The target is an inclusion body protein from Flavobacterium, or possibly one domain of it.

Target sequence: MAKPVVITLTVQANTLFNLVNPTPVQIGACCSISDDNGGSGSPIENFTSTVFIDKNVKWKGETPDRGFSIAIDSIAYESNGTDVNFFDVSIIPGSGGRSGNANANVKKDDSLKGKLNEYILNFKVYDSGNNFKSFPIDPKLAINP

The site spans a face of strands, with neighbouring loops and a short helical stretch. Against it lies a 63-residue minibinder that presents two helices.

Starting binder: DLEAEIKELEAQLEYYARKMYFYRKAMRESGAEDNATNQEYYQLYQQQYQRAKRKLKKLLKKQ

Modelled complex:
């Protein structure tokens, strides 16, 4: 039953790219997240993917807007006092480029059962001219008890 | 309505301050003061913080 999980960020890139100084709510309204393990939650800061001890998690971005691309720039564990870091590093770097992904393995640590990992998903929206803008969203990971 | 806008801006200030704190700590703990990526994110969140602060200051004058 334990498996790698792929988390997909879908961005309305043309809309987001052309907003002037968008608020966190406005950024989130241009984004949706899904995964291949039944993740859910709304608004986007409550979106939660269930992941597995000692298994990979991959983040990728996509957009329906031709000429734009979405790069996952980093995944950063942001402690809020009650959650824990599921990974061996505080910041998982993206692979680079206009369409970079990020991935890391959850630690082999049974104490993670029942815990949450709050994180910053930093992404870039690139236009057709290779200009870019950077944005954050703040979803969650969970591990079943 | 004005109270709701003030609460929203206060929430934005807290949101961006937490991210500034995170990236300042990351730069210090990594031992790489010239870490370009962490510096970029710190500056991004600092700019958003200052923008929200200016807006809040203007709204508070309307009370």
């Amino acid at each position: 039953m334990a498996k790698p999980v792929v988390i997909t960020l879908t961005v309305q890139a043309n809309t987001l790219f052309n907003l002037v100084n968008p608020t966190p709510v406005q950024i989130g309204a241009c984004c949706s997240i899904s995964d291949d393990n039944g993740g859910s939650g709304s608004p986007i800061e409550n979106f939660t993917s269930t992941v597995f001890i000692d298994k990979n998690v991959k983040w990728k971005g996509e957009t329906p807007d031709r000429g734009f691309s979405i790069a996952i720039d980093s995944i950063a564990y942001e402690s809020n006092g009650t959650d824990v870091n599921f990974f061996d590093v505080s910041i998982i770097p993206g692979s680079g480029g206009r369409s970079g992904n990020a991935n890391a393995n959850v630690k082999k640590d049974d104490s993670l059962k029942g815990k949450l990992n709050e994180y910053i998903l930093n992404f870039k929206v690139y236009d057709s001219g290779n200009n870019f803008k950077s944005f954050p969203i703040d979803p969650k990971l969970a591990i079943n008890p | 309505d004005l109270e709701a806008e003030i609460k929203e801006l206060e929430a934005q200030l807290e949101y961006y301050a937490r991210k500034m704190y995170f990236y300042r700590k990351a730069m210090r703990e990594s031992g790489a003061e010239d870490n370009a990526t962490n510096q970029e994110y710190y500056q991004l969140y600092q700019q958003q913080y200052q923008r929200a602060k200016r807006k809040l200051k203007k709204l508070l004058k309307k009370q």

All structures and binding effects here are computed by a model, and none is measured. Each design makes one or more swaps in the template, the best binder so far. Target residues are called target, and all others belong to the binder.

## Design 1

What does E8D do in the first helix?

Prediction: The swap is tolerated, with little change, and the template stays. E8 only grazes target V25, and the shorter aspartate makes no lasting contact, so there seems little to lose.

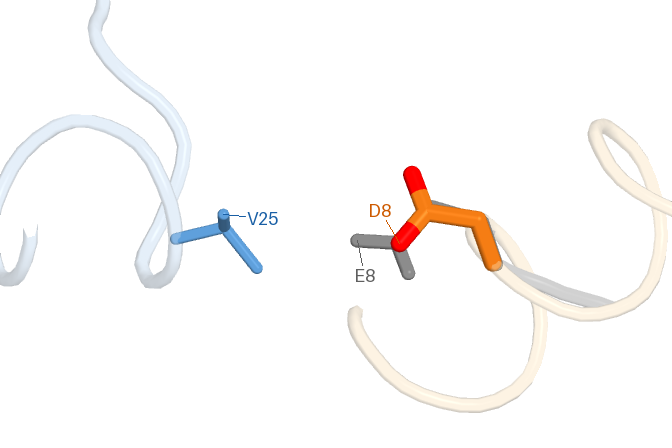
E8D near target V25, with the old side chain gray, the new one orange and target residues blue. In every panel, a dashed line is a polar contact in that particular model; some don't hold up in repeat predictions, and the text doesn't count them.

## Design 2

How does Q12Y/Y23E fare?

Prediction: Affinity falls sharply, and the template stays. Q12 rests on target T23 and P24, while Y23 hydrogen-bonds to target N122. The model cannot place the variant reliably, and either the added bulk or the new charge could be responsible.

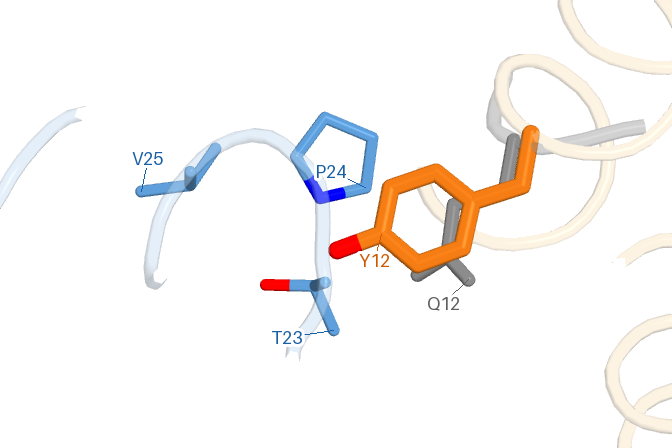
Q12Y, overlaid on the template's pose, with target T23, P24 and V25.

## Design 3

What follows from N35L/Q48I?

Prediction: The pair is expected to enhance affinity and becomes the template. Loop position 35 has no steady target contact before or after. In the second helix, isoleucine gives up the glutamine's faint touch on target N21 and P22, and L44 leaves target S134. The contacts do not explain the gain.

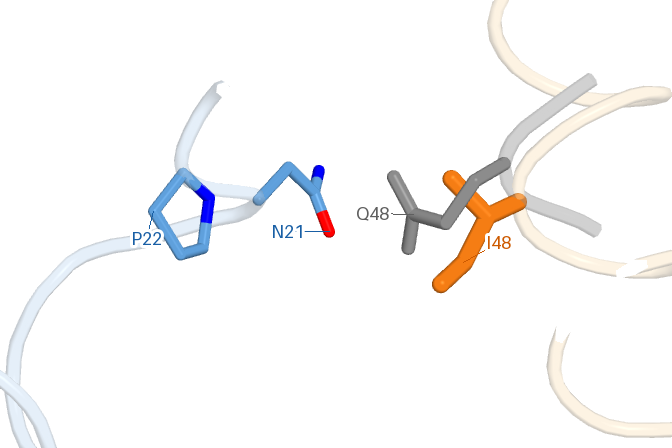
Q48I beside target N21 and P22.

## Design 4

What happens with R51L in the second helix?

Prediction: The swap is severely damaging and is dropped. R51 lies against target N21 and hydrogen-bonds to it. Leucine is shorter and cannot donate that bond, which may be why no dependable binding arrangement emerges.

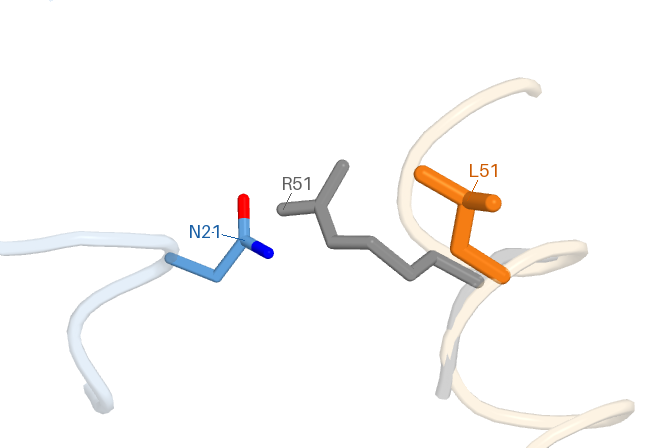
R51L, overlaid on the template's pose, with target N21.

## Design 5

How does Y45F affect the second helix's interface?

Prediction: Affinity rises, and F45 joins the template. Removing the hydroxyl ends a hydrogen bond to target N122, but the ring still packs on target P136. Aromatic rings stack well on proline, and the hydroxyl may not have repaid the cost of shedding its water.

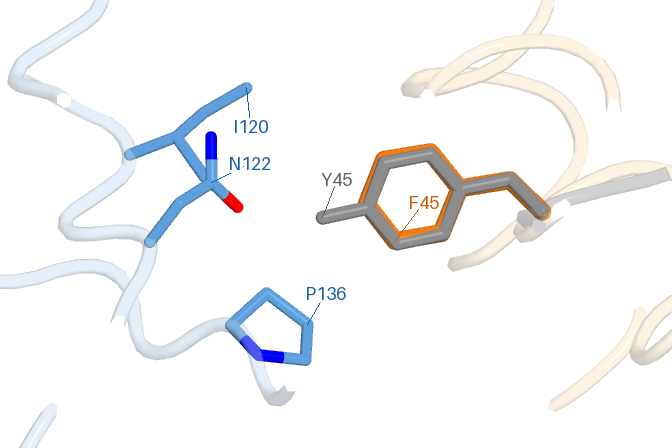
Y45F with target I120, N122 and P136.

## Design 6

What is the effect of N38D?

Prediction: The effect is about neutral, so the template keeps N38. Both side chains merely brush target I91 from the second helix, apparently too lightly for the charge to matter.

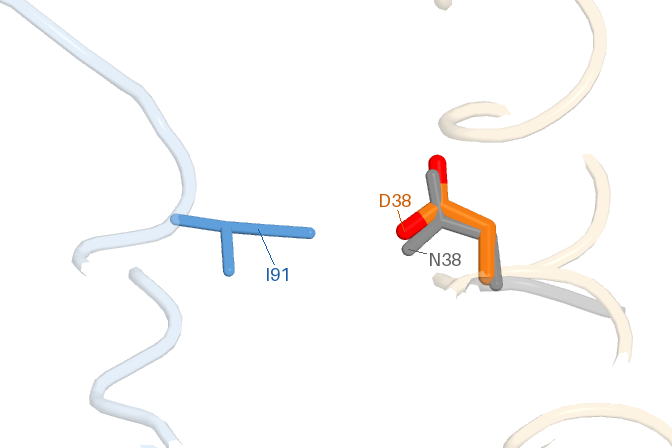
N38D next to target I91.

## Design 7

Where does I48K lead?

Prediction: It is expected to reduce affinity, and I48 stays. Unlike isoleucine, lysine reaches the target, hydrogen-bonding to target N21 and the backbone of target P22. Elsewhere, K19 trades packing on target P136 for target E78, F22 gains target I120, and Q12 loses target P24. The new bonds may not offset this rearrangement.

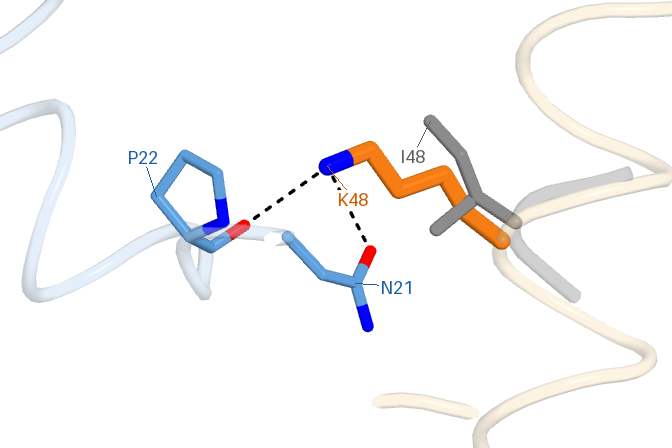
I48K with target N21 and P22.

## Design 8

What comes of F22A in the first helix?

Prediction: The swap is advantageous and is carried forward. F22 covers target A76, Y77, E78 and I91, whereas alanine meets only target E78. Y23 now packs on target A76 and I91, losing its bond to target N122. A26 reaches target S90, while Q12 leaves target T23 and P24. Removing the ring plausibly lets the helix settle into a better fit.

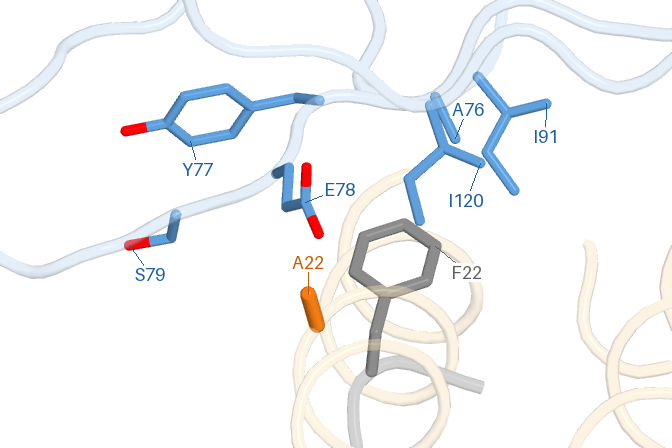
F22A with target A76, Y77, E78 and I91.

## Design 9

How does the binder respond to S30D?

Prediction: The effect is strongly negative, and S30 remains. At the end of the first helix, serine hydrogen-bonds to the backbone of target S90 and I91. Aspartate is larger, charged and normally unable to donate a hydrogen bond, which could explain why the modelled complex becomes uncertain.

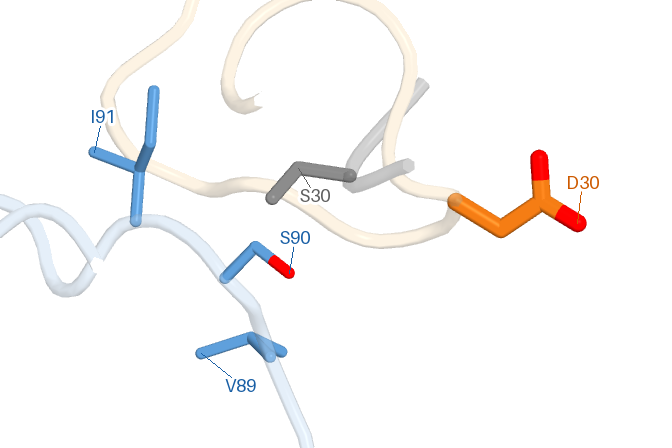
S30D, overlaid on the template's pose, with target V89, S90 and I91.

## Design 10

What do Y23I/R28K/Q50N do together?

Prediction: Affinity rises, and all three enter the template. Y23 packs on target A76, I91 and I120, while isoleucine only skims target I91 and N122. Positions 28 and 50 make no lasting target contact in either form. The contacts offer no clear explanation, and no single swap can take the credit.

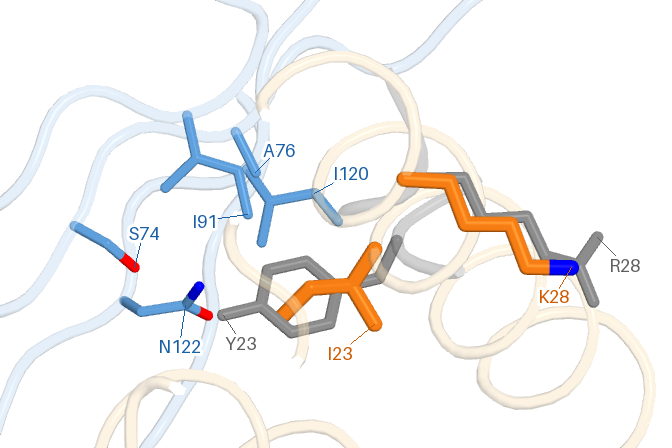
Y23I and R28K, with target A76, I91, I120 and N122.

## Design 11

What does Y16F bring to the first helix?

Prediction: Affinity is essentially unchanged, and Y16 stays. Either ring sits on target P24, suggesting that the hydroxyl contributes little. K19 gains packing on target E78 without evident benefit.

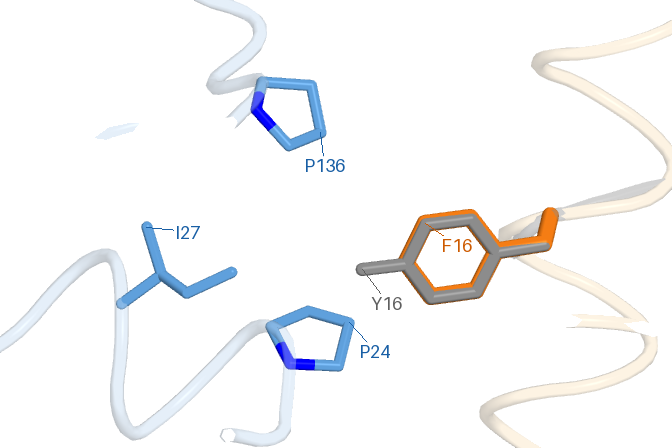
Y16F with target P24, I27 and P136.

## Design 12

How does Y15R play out?

Prediction: It is expected to reduce affinity greatly and is set aside. Y15 both packs on target P24 and hydrogen-bonds to target D138. Arginine forms a salt bridge with target D138 but abandons the proline. L44 and F45 gain packing, while E8 loses target T23, and A26 and S30 lose contacts with target S90. The ring probably helps seat the whole first helix.

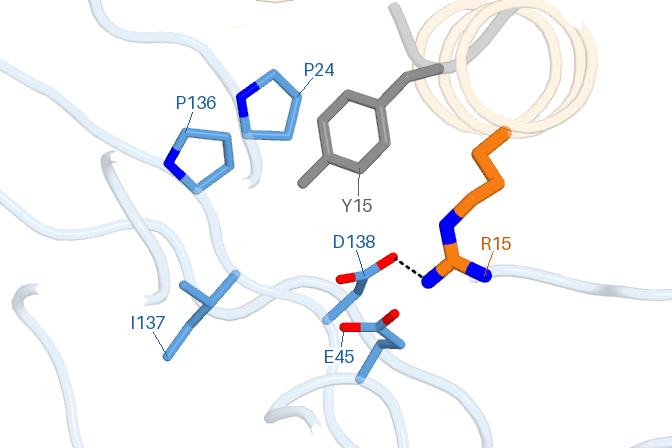
Y15R with target P24, P136 and D138.

## Design 13

What is the outcome of K19F/M27I/S30A?

Prediction: Affinity drops steeply, and the template is kept. Phenylalanine cannot make K19's salt bridges to target E78 and D138, and alanine cannot make S30's bonds to the target backbone. Isoleucine also reshapes the side chain resting on target I91. With no trustworthy placement of the variant, these effects cannot be separated.

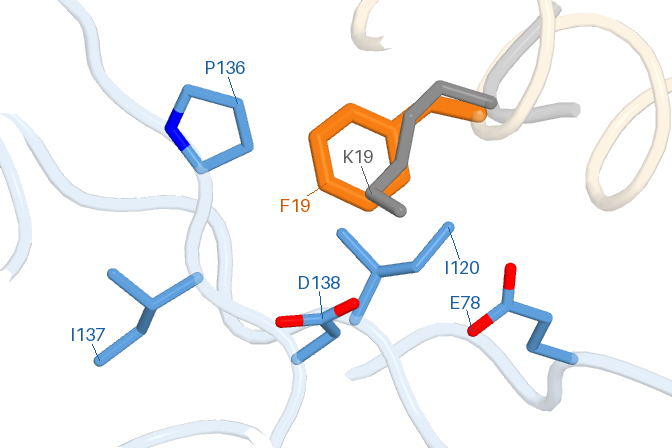
K19F with target E78, I120, P136 and D138.

## Design 14

How does E8N/I23Y/M27W compare with the template?

Prediction: The combination is highly damaging and is discarded. In the template, E8 packs on target T23, I23 lightly touches target I91 and N122, and M27 lies on target I91. The variant's position is unresolved. Earlier templates accommodate Y23, so crowding by tryptophan is a suspect, though it is not tested alone.

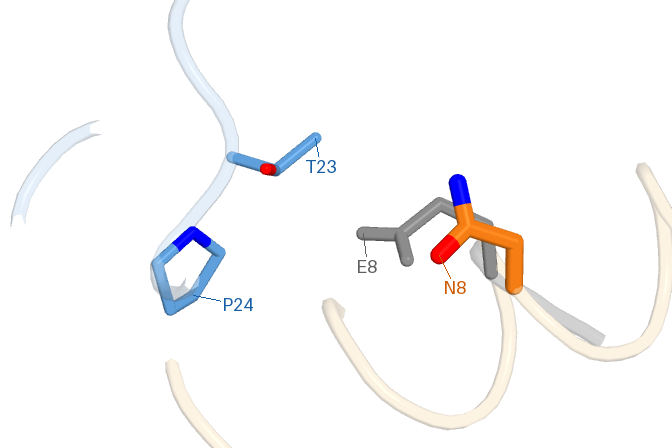
E8N, overlaid on the template's pose, with target T23 and P24.

## Design 15

What results from A26G/F45W?

Prediction: Affinity falls by a wide margin, leaving the template unchanged. Glycine nearly loses A26's packing on target S90 and I91, and it tends to loosen helices. Tryptophan keeps target P136 and adds target P24, but Y15 leaves that residue. S30 loses its bond to target S90, and E40 approaches the like-charged target D73. Either swap could drive this shift.

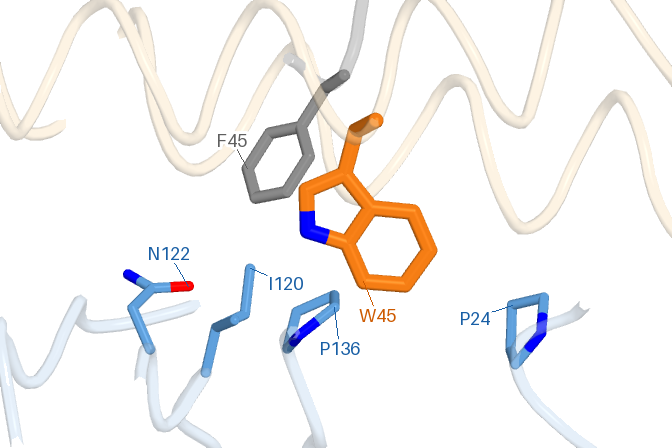
F45W with target P24, I120, N122 and P136.

## Design 16

What about Y41N in the second helix?

Prediction: The effect is strongly negative, so Y41 stays. Its ring packs on target D73, N122 and S134, and it hydrogen-bonds to target D73 and the backbone of target F123. Asparagine likely lacks the reach and surface to do the same, and the model finds no convincing fit.

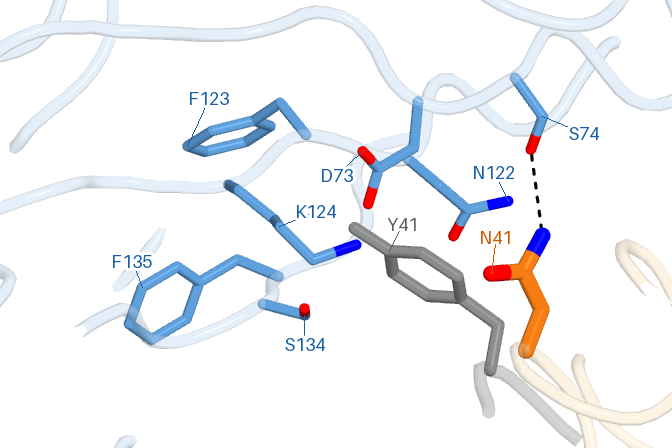
Y41N with target D73, N122, F123 and S134.

## Design 17

How do M27F/E40Q/F45R act in combination?

Prediction: They are expected to reduce affinity substantially, and none is kept. The swaps put a rigid ring where M27 meets target I91, remove the charge that pairs E40 with target K124, and replace the ring on target P136 with a charged chain. The complex is no longer well defined, and any of them may contribute.

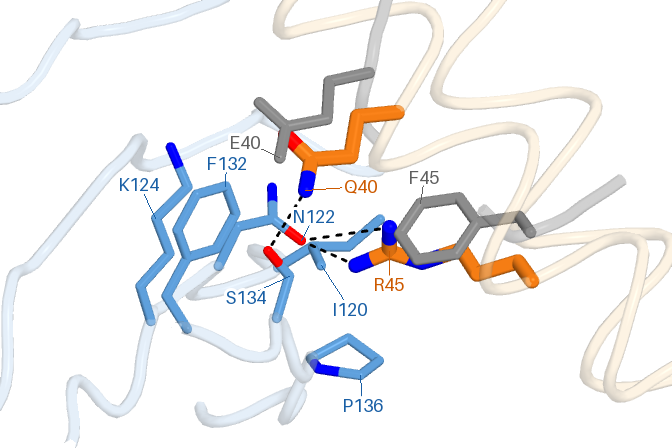
F45R and E40Q with target K124, S134 and P136.

## Design 18

What does E8M/Y41H do?

Prediction: Affinity falls heavily, and the template stands. E8 rests on target T23, and Y41 bonds to target D73 and the backbone of target F123. No reliable arrangement is found for the variant. Given the result for Y41N, histidine's shorter reach is the likelier cause, though E8M may share in it.

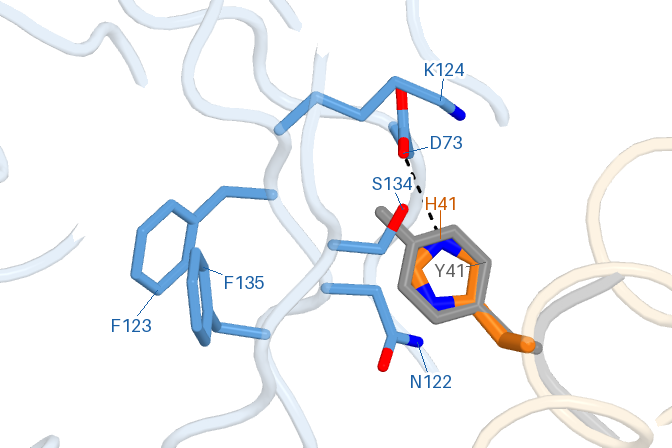
Y41H with target D73, N122, F123 and S134.

## The resulting binder

The best binder overall is design 10, which carries F22A/Y23I/R28K/N35L/Y45F/Q48I/Q50N. Its predicted affinity is far above that of the start, and its interface is modelled with confidence.

Final sequence: DLEAEIKELEAQLEYYARKMYAIRKAMKESGAEDLATNQEYYQLFQQIYNRAKRKLKKLLKKQ

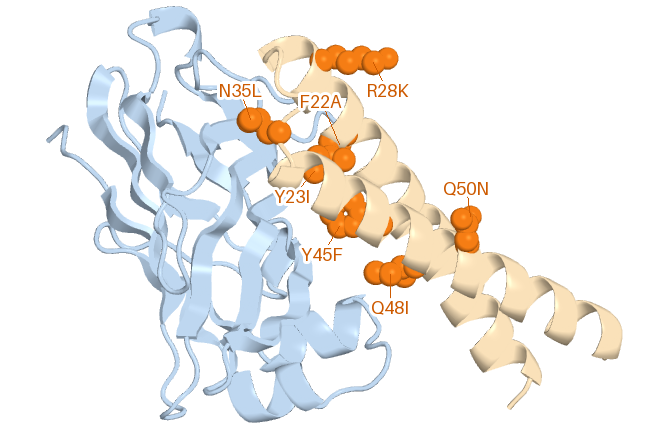
The final complex, with the target pale blue, the binder pale orange and side chains that differ from the start as orange spheres.

## What this target wants

The predictions favor aromatic rings on the target's prolines. These are Y15, which also bonds to target D138, and either tyrosine or phenylalanine at 16, both on target P24, along with phenylalanine at 45 on target P136. They also favor Y41 across the strands, R51 beside target N21 and S30 against the backbone of target S90 and I91. Position 22 does better with alanine than with phenylalanine.

Other preferences are less certain because they come from combined swaps. They include K19 between target E78 and D138, E40 opposite target K124, A26 and M27 on target I91, and isoleucine at 23.

The predictions argue against shortening Y41 or R51, placing a charge at 15 or 30, and putting lysine at 48. An added salt bridge or hydrogen bond can accompany lower predicted affinity, so each swap is best judged by how the whole interface responds.